Designing a minibinder against an alpha/beta hydrolase

The surface this binder covers, on an alpha/beta hydrolase from Bacillota, consists of beta strands, neighbouring helices and largely polar loops. The 67-residue minibinder meets it with a helix, two strands and their connecting loops.

Target sequence: MIVVCPTYNNESQEDSSDYSLAIQLTDNYHNELVNDLIPAVEGTYSTYAQDTTQEGLRASRDHRAFCGFSMGSVATWRTFQYCLDYFRYFMPSSGSLSFDGEDMASIVRDSGHEWNDFFIFAASGTDDFAYSSFKNQIEAMADVNDGTFRYADNEREGNLYFLEEENGTHSGEYAMQYFYNGLCWIWK

Starting design: GRRRRTREEDERRWRRLVPQLIPLLRRLVRRRGERAEDGRSPLVIVDLQEFGAPLPRRVEVFRLHAH

Backbone model:
């Protein structure tokens, strides 16, 4: 397993303290992720990509996951939005993007991917300040009645799951446990 | 403006989080029986960035094997 921990909120103080800019950074990161980070890492280490062309990276998508906490969770949803051709697995934790389930479903339909081409293992603690908003997004997605999202705890039966950690707070330490749980479930 | 102490605090925060992540993911690799001799590894991106908690400019890469 190759684990990559990138940062991109560090050019100025406003990158992490101005919410509008922080959100814009997560909306734009997919360009660096696909065009720079992934080719550099997968060109250096032995992964499932046969080469670092777009074709090689798309062909190996089954072996690529994006996990994110807080603002990194928003980036996880943006990676789902823009990079479904490059990632199969997504683990957002404690950061929401949209409360419109139809908008989220249209991402999948527009991509040409089917329900069994991805899995979202979502997680949040019940004492996390972001919990209510995060839960609202997951419920809105699960309520879309066209077969795009199928709620299940395994990828044979569905593609969307929400782990609620009783008394869990907003911290990277909790999110790391969630990422471990999600990876165990997805790559059984 | 940022204080010089603030950059050192950001670096220390990062060093606390990453050492907790790696042992967990190494346990996962052991459960799956993944070995270096398999020749190919899946890729996992982990984004731990929070609003109001800047991190140093960094891309850290870890190769995790069962042994």
């Amino acid at each position: 397993m190759i684990v990559v921990c990138p940062t991109y909120n560090n050019e100025s103080q406003e990158d992490s303290s101005d919410y509008s800019l922080a959100i814009q950074l997560t909306d734009n990161y997919h360009n660096e992720l696909v065009n720079d980070l992934i080719p550099a890492v997968e060109g250096t280490y032995s992964t499932y990509a046969q080469d670092t062309t777009q074709e090689g990276l798309r062909a190996s998508r089954d072996h690529r996951a994006f996990c994110g906490f807080s603002m990194g969770s928003v980036a996880t949803w943006r990676t789902f939005q823009y990079c479904l051709d490059y990632f199969r697995y997504f683990m957002p934790s404690s950061g929401s993007l949209s409360f419109d389930g139809e908008d989220m479903a249209s991402i999948v339909r527009d991509s040409g991917h089917e329900w069994n081409d991805f899995f979202i293992f979502a997680a949040s603690g019940t004492d996390d300040f972001a919990y209510s908003s995060f839960k609202n997004q997951i419920e809105a997605m699960a309520d879309v009645n066209d077969g795009t999202f199928r709620y299940a705890d395994n990828e044979r039966e569905g593609n969307l799951y929400f782990l609620e950690e009783e008394n869990g707070t907003h911290s990277g330490e909790y999110a790391m446990q969630y990422f471990y749980n999600g990876l165990c479930w997805i790559w059984k | 403006g940022r204080r010089r102490r603030t950059r050192e605090e950001d670096e220390r925060r990062w060093r606390r989080l990453v050492p907790q992540l790696i042992p967990l993911l190494r346990r996962l690799v052991r459960r799956r029986g993944e070995r270096a001799e398999d020749g190919r590894s899946p890729l996992v991106i982990v984004d731990l960035q929070e609003f109001g908690a800047p991190l140093p400019r960094r891309v850290e890469v870890f190769r995790l094997h069962a042994h």

Every structure and every change in binding here is predicted, not measured. Each trial is compared with the reference, the best design so far. Residues belong to the binder unless marked as the target's.

Problem 1. What do the swaps V44S and D47Y do in the first strand?

Solution. Predicted binding is reduced, and the variant cannot be placed reliably. V44 rests against target M1, L183 and W187, while D47 hydrogen-bonds to target Y8. Serine may sacrifice hydrophobic packing, and tyrosine may crowd its site.

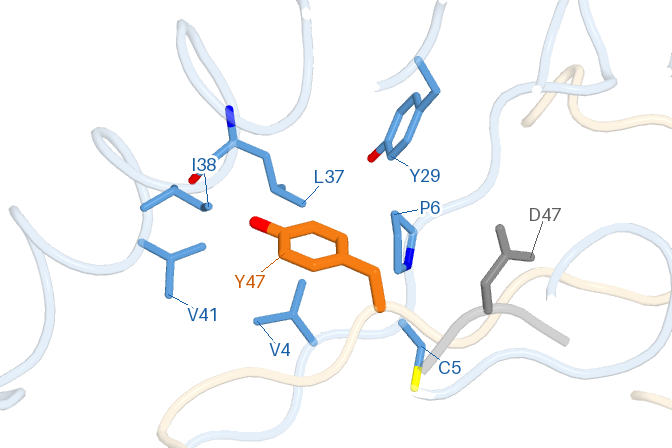
D47Y is overlaid on the reference pose, old side chain gray and new orange, with target residues including V4, P6 and L37 in blue. Dashes in these pictures mark polar contacts in a single prediction; the discussion ignores those that don't recur across predictions.

Problem 2. How do Q20E, L43I, Q49S and F51Y fare?

Solution. Predicted binding is essentially unchanged, so the reference stays. I43 keeps the strand's backbone bonds to target H63 and A65, suggesting that a similar hydrophobic residue fits. E20 replaces a hydrogen bond to target E173 with a nearby like charge, S49 loses backbone bonds to target M71 and G72, and Y51 shifts to target G172.

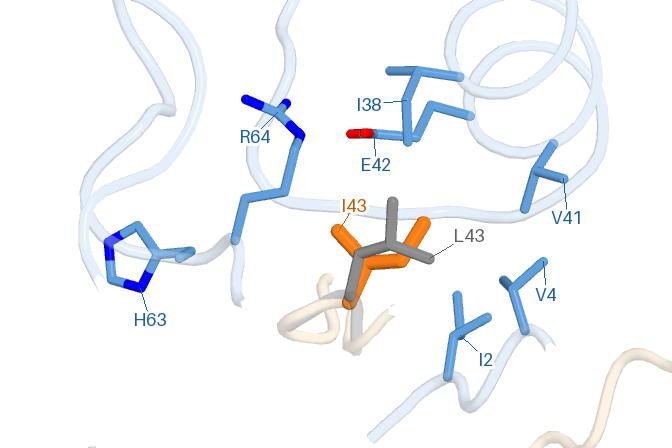
L43I is shown with target I2, V4, V41 and E42.

Problem 3. What about D47E, with E50M in the following loop?

Solution. The modelled interaction holds about level, and neither swap is kept. E47 preserves the charge and the backbone pairing with target C67 and F69. M50 touches target F69 and S70, as glutamate does.

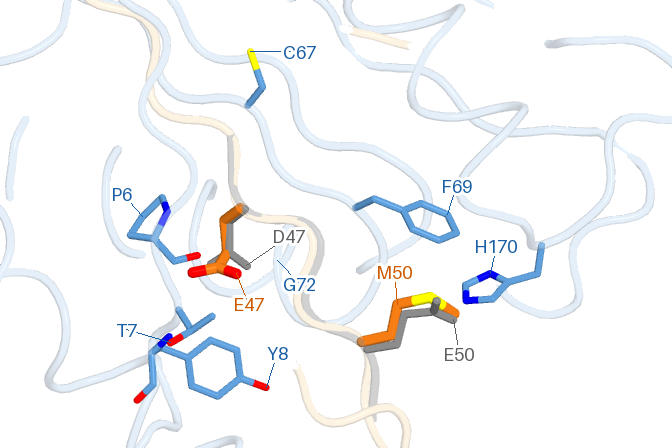
D47E and E50M appear with target Y8, C67 and F69.

Problem 4. What follows from R40I, V44K, E50T and R57E?

Solution. Predicted binding falls sharply, leaving no dependable pose. Lysine brings charge into the hydrophobic surroundings of V44, a plausible cause, although the three loop swaps also alter residues that touch the target.

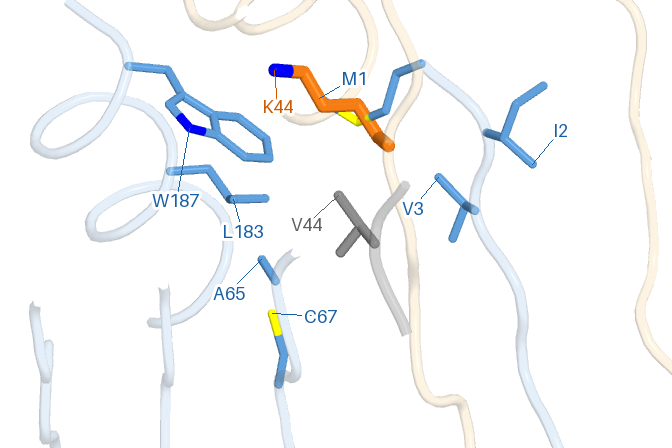
V44K is overlaid on the reference pose near target M1, L183 and W187.

Problem 5. What happens with V29L in the helix and V46P in the first strand?

Solution. The modelled interaction gets much weaker, and the binder's placement is uncertain. V46 pairs its backbone with target V4, and proline, lacking an amide hydrogen, probably disrupts that pairing. V29L, beside target M1, may contribute.

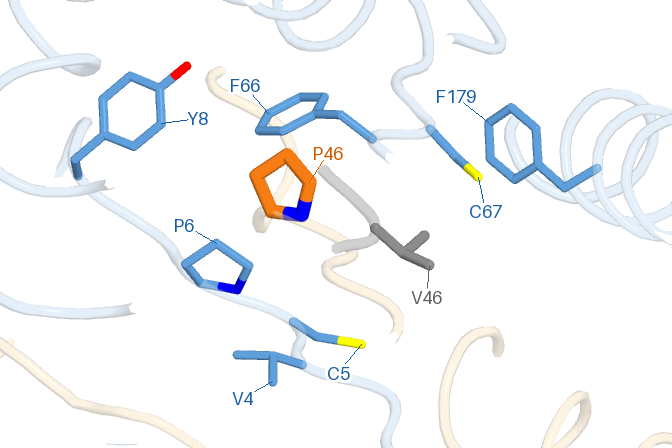
V46P is overlaid on the reference pose near target V4, C67 and F179.

Problem 6. Where do D47W and E50V lead?

Solution. Predicted binding is reduced, with no trustworthy pose. Tryptophan may be too bulky between target Y8, F66 and G72, echoing tyrosine, though neither ring is tested alone.

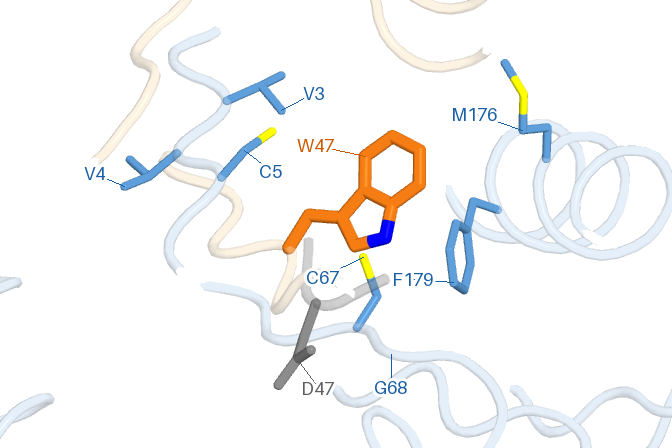
D47W is shown with target C5, C67 and F179.

Problem 7. How do the loop swaps G39P and F51I compare?

Solution. Predicted binding is improved, and this becomes the reference. P39 keeps the backbone bond to target S46 and may stiffen the loop. I51 retains only target S17 from phenylalanine's broad patch, so the contacts do not readily explain the gain.

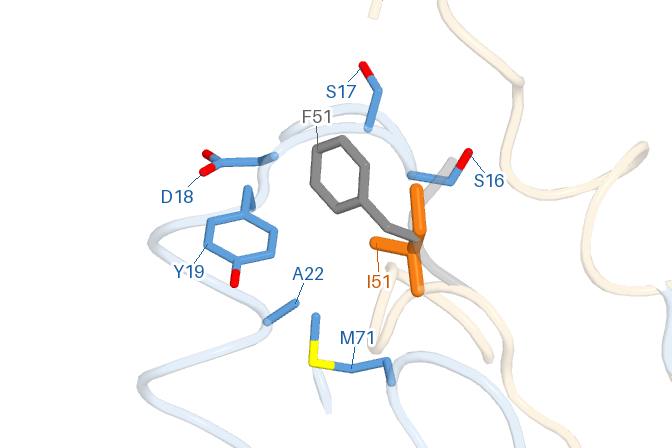
F51I appears with target S17, Y19 and M71.

Problem 8. What if the helix takes L21T and L24F, alongside L43H and E50Q?

Solution. The modelled interaction gets far weaker, and no convincing pose emerges. L21 lies against target M176, and L43 against target I2, E42 and R64. More polar replacements probably pack less well, but the swaps cannot be separated.

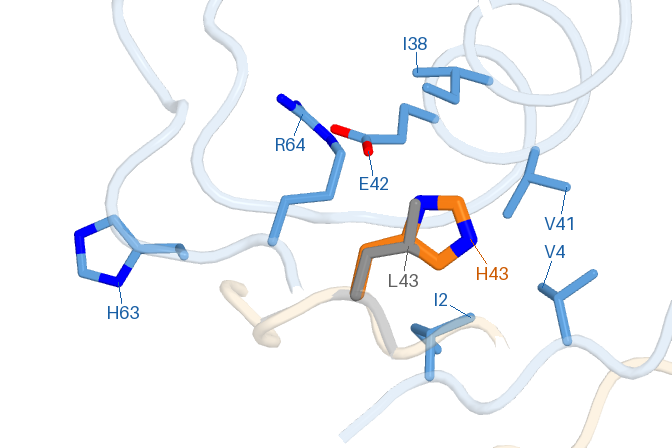
L43H is shown with target I2, E42 and R64.

Problem 9. What comes of S41A, D47N, R58I and E60D?

Solution. The modelled interaction gets stronger, and all four carry forward. N47 keeps the strand pairing and hydrogen-bonds to the backbone of target P6 instead of to target Y8; a neutral residue may suit this spot. Where R58 only grazes the target, I58 meets target T7 with packing and backbone bonds. A41 and D60 preserve existing contacts.

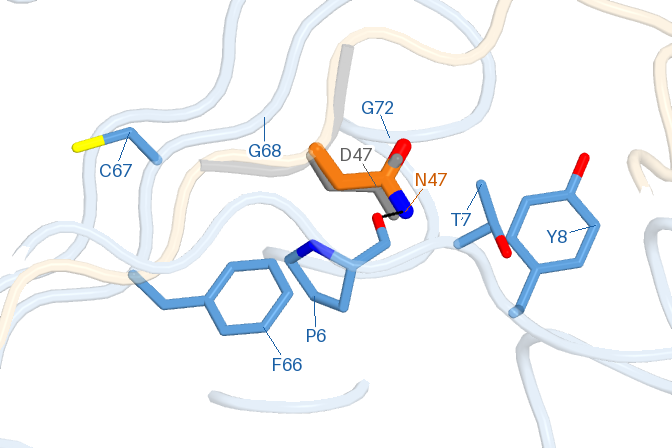
D47N appears with target P6, Y8 and F66.

Problem 10. What is the effect of P54V and L55V in the loop, with the reversal D60E?

Solution. Predicted binding is greatly improved, giving a new reference. P54 merely brushes target S16, whereas V54 settles against target S17 and L21. V55 and E60 maintain their positions' contacts, and G52 gains a backbone bond to target D18. The loop may seat better, though no swap is isolated.

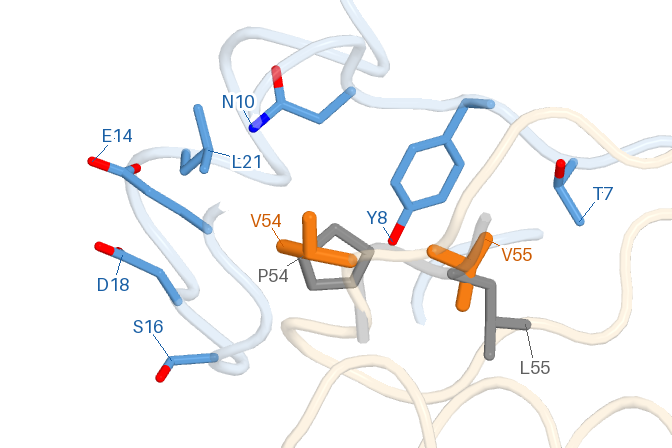
P54V and L55V are shown with target T7, D18 and L21.

Problem 11. How does the design respond to R3M, R7G and V54F?

Solution. Predicted binding drops steeply. F54 leaves target S17 and L21 for target N10, D15 and S16, and the G52 backbone bond disappears, so the ring may displace the loop. Position 3 has no lasting contact either way. G7 bonds to target S16 but could loosen the binder's helix.

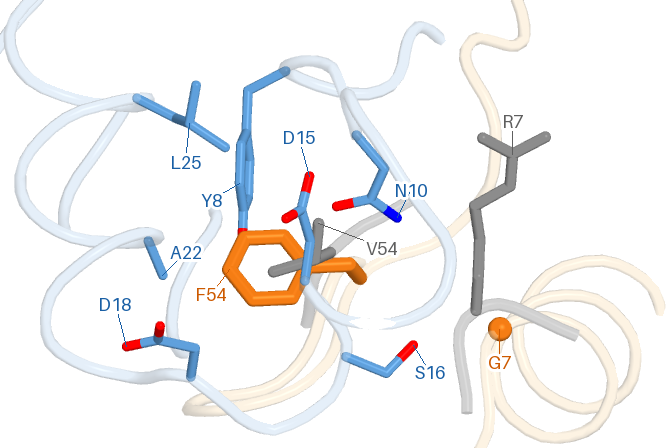
V54F and R7G appear with target N10, D15 and S16.

Problem 12. What do L25K, L28F, V44W and N47D produce?

Solution. The modelled interaction becomes much weaker, without a reliable pose. Lysine puts charge beside target V3, while the rings at 28 and 44 may crowd the area around target L183. Aspartate at 47 allows a pose in earlier designs, so it is unlikely to be the whole explanation.

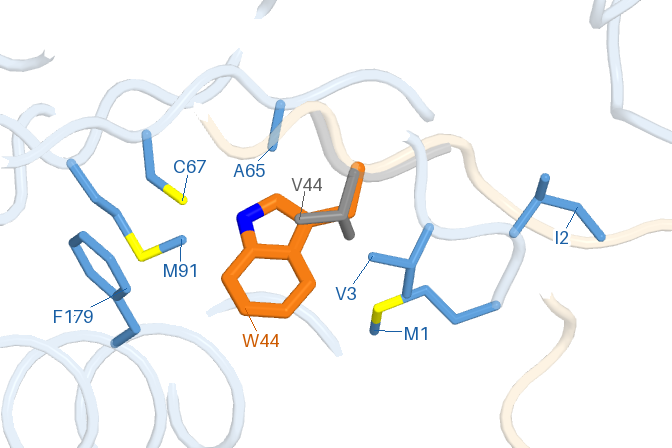
V44W is shown with target M1, V3 and F179.

Problem 13. What about L17G in the helix with E50D in the loop?

Solution. Predicted binding is greatly reduced, even though D50 gains hydrogen bonds to target S70 and H170. Glycine gives up leucine's packing against target G172 and M176 and may destabilize the helix, which could outweigh those bonds.

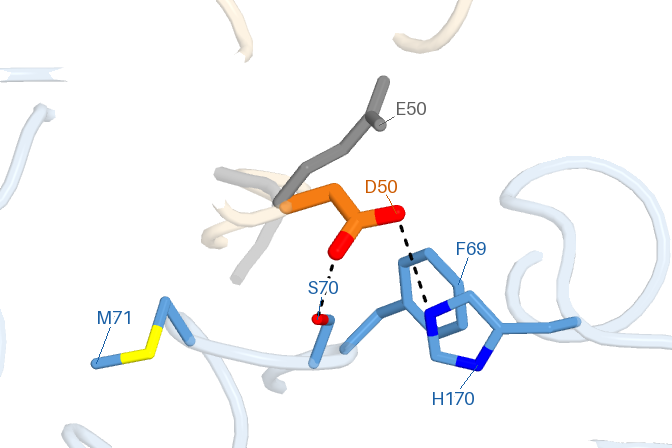
E50D appears with target S70 and H170.

Problem 14. What happens when the reversals A41S and N47D join V54N?

Solution. The modelled interaction gets weaker. Each new side chain makes hydrogen bonds: S41 to target M1, D47 to target Y8, and N54 to target S12 and Q13. But valine's contact with target L21 is gone, and polar groups must shed water to bond, so the exchange may not pay.

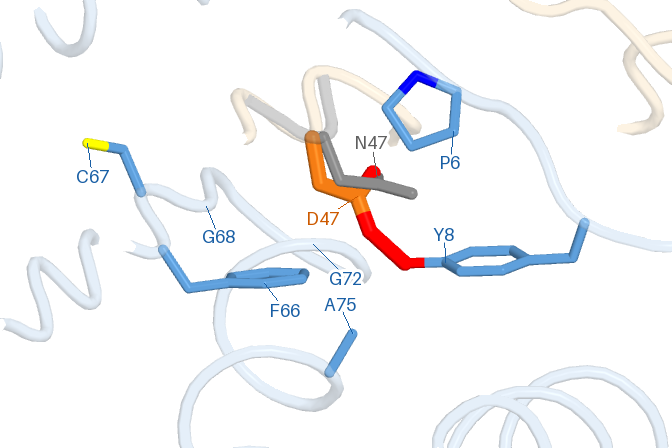
N47D is shown with target Y8, F66 and G72.

Problem 15. How do R5E, I22Y and Q49E turn out?

Solution. Predicted binding is much reduced. E5 loses arginine's hold on target S17, and Y22 finds no consistent partner. E49 keeps glutamine's contacts and adds a hydrogen bond to target T7. The extra negative charge may be unwelcome near the target's acidic loop.

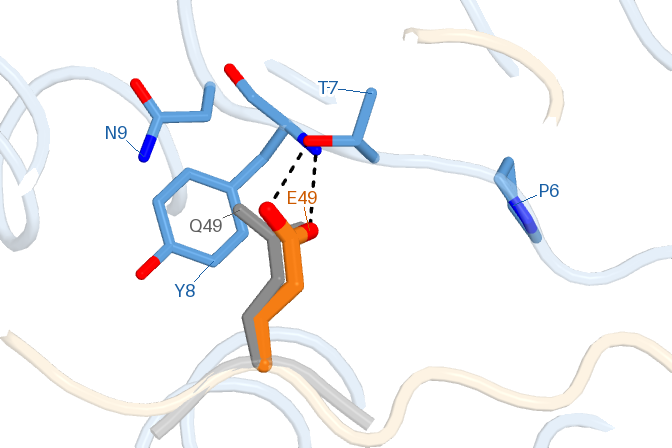
Q49E appears with target T7, Y8 and N9.

The best design comes from trial 10. It carries G39P, S41A, D47N, F51I, P54V, L55V and R58I, and its predicted binding is greatly improved over the start.

Final design: GRRRRTREEDERRWRRLVPQLIPLLRRLVRRRGERAEDPRAPLVIVNLQEIGAVVPRIVEVFRLHAH

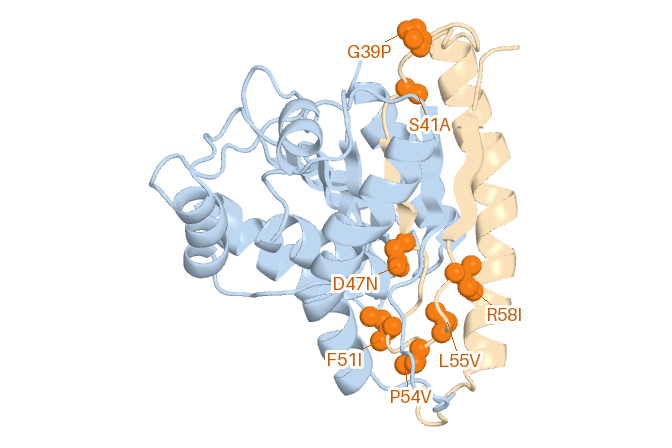
The final complex shows the target in pale blue and the binder in pale orange, with changed side chains as orange spheres.

What, then, does this target want? The predictions favor two binder strands whose backbones pair with the target's, with moderately sized hydrophobic side chains at 43, 44 and 46. At 47 they favor a compact polar residue, perhaps best a neutral one. Helix leucines 17, 21, 24, 25 and 28 cover the hydrophobic surface around target V3, M176, Y180 and L183. In the loops, the favored combination has proline at 39, alanine at 41 and branched hydrophobic residues at 51, 54, 55 and 58. R4, R16 and R57 form salt bridges with target D18, E173 and E32, respectively.

Because the swaps come in groups, the cautions are inferences. The predictions argue against proline in the first strand, polar or bulky residues at 44 and 54, aromatic rings at 47, stripping the helix of its leucines, and adding negative charge near the target's acidic loop. Extra hydrogen bonds alone do not ensure stronger predicted binding.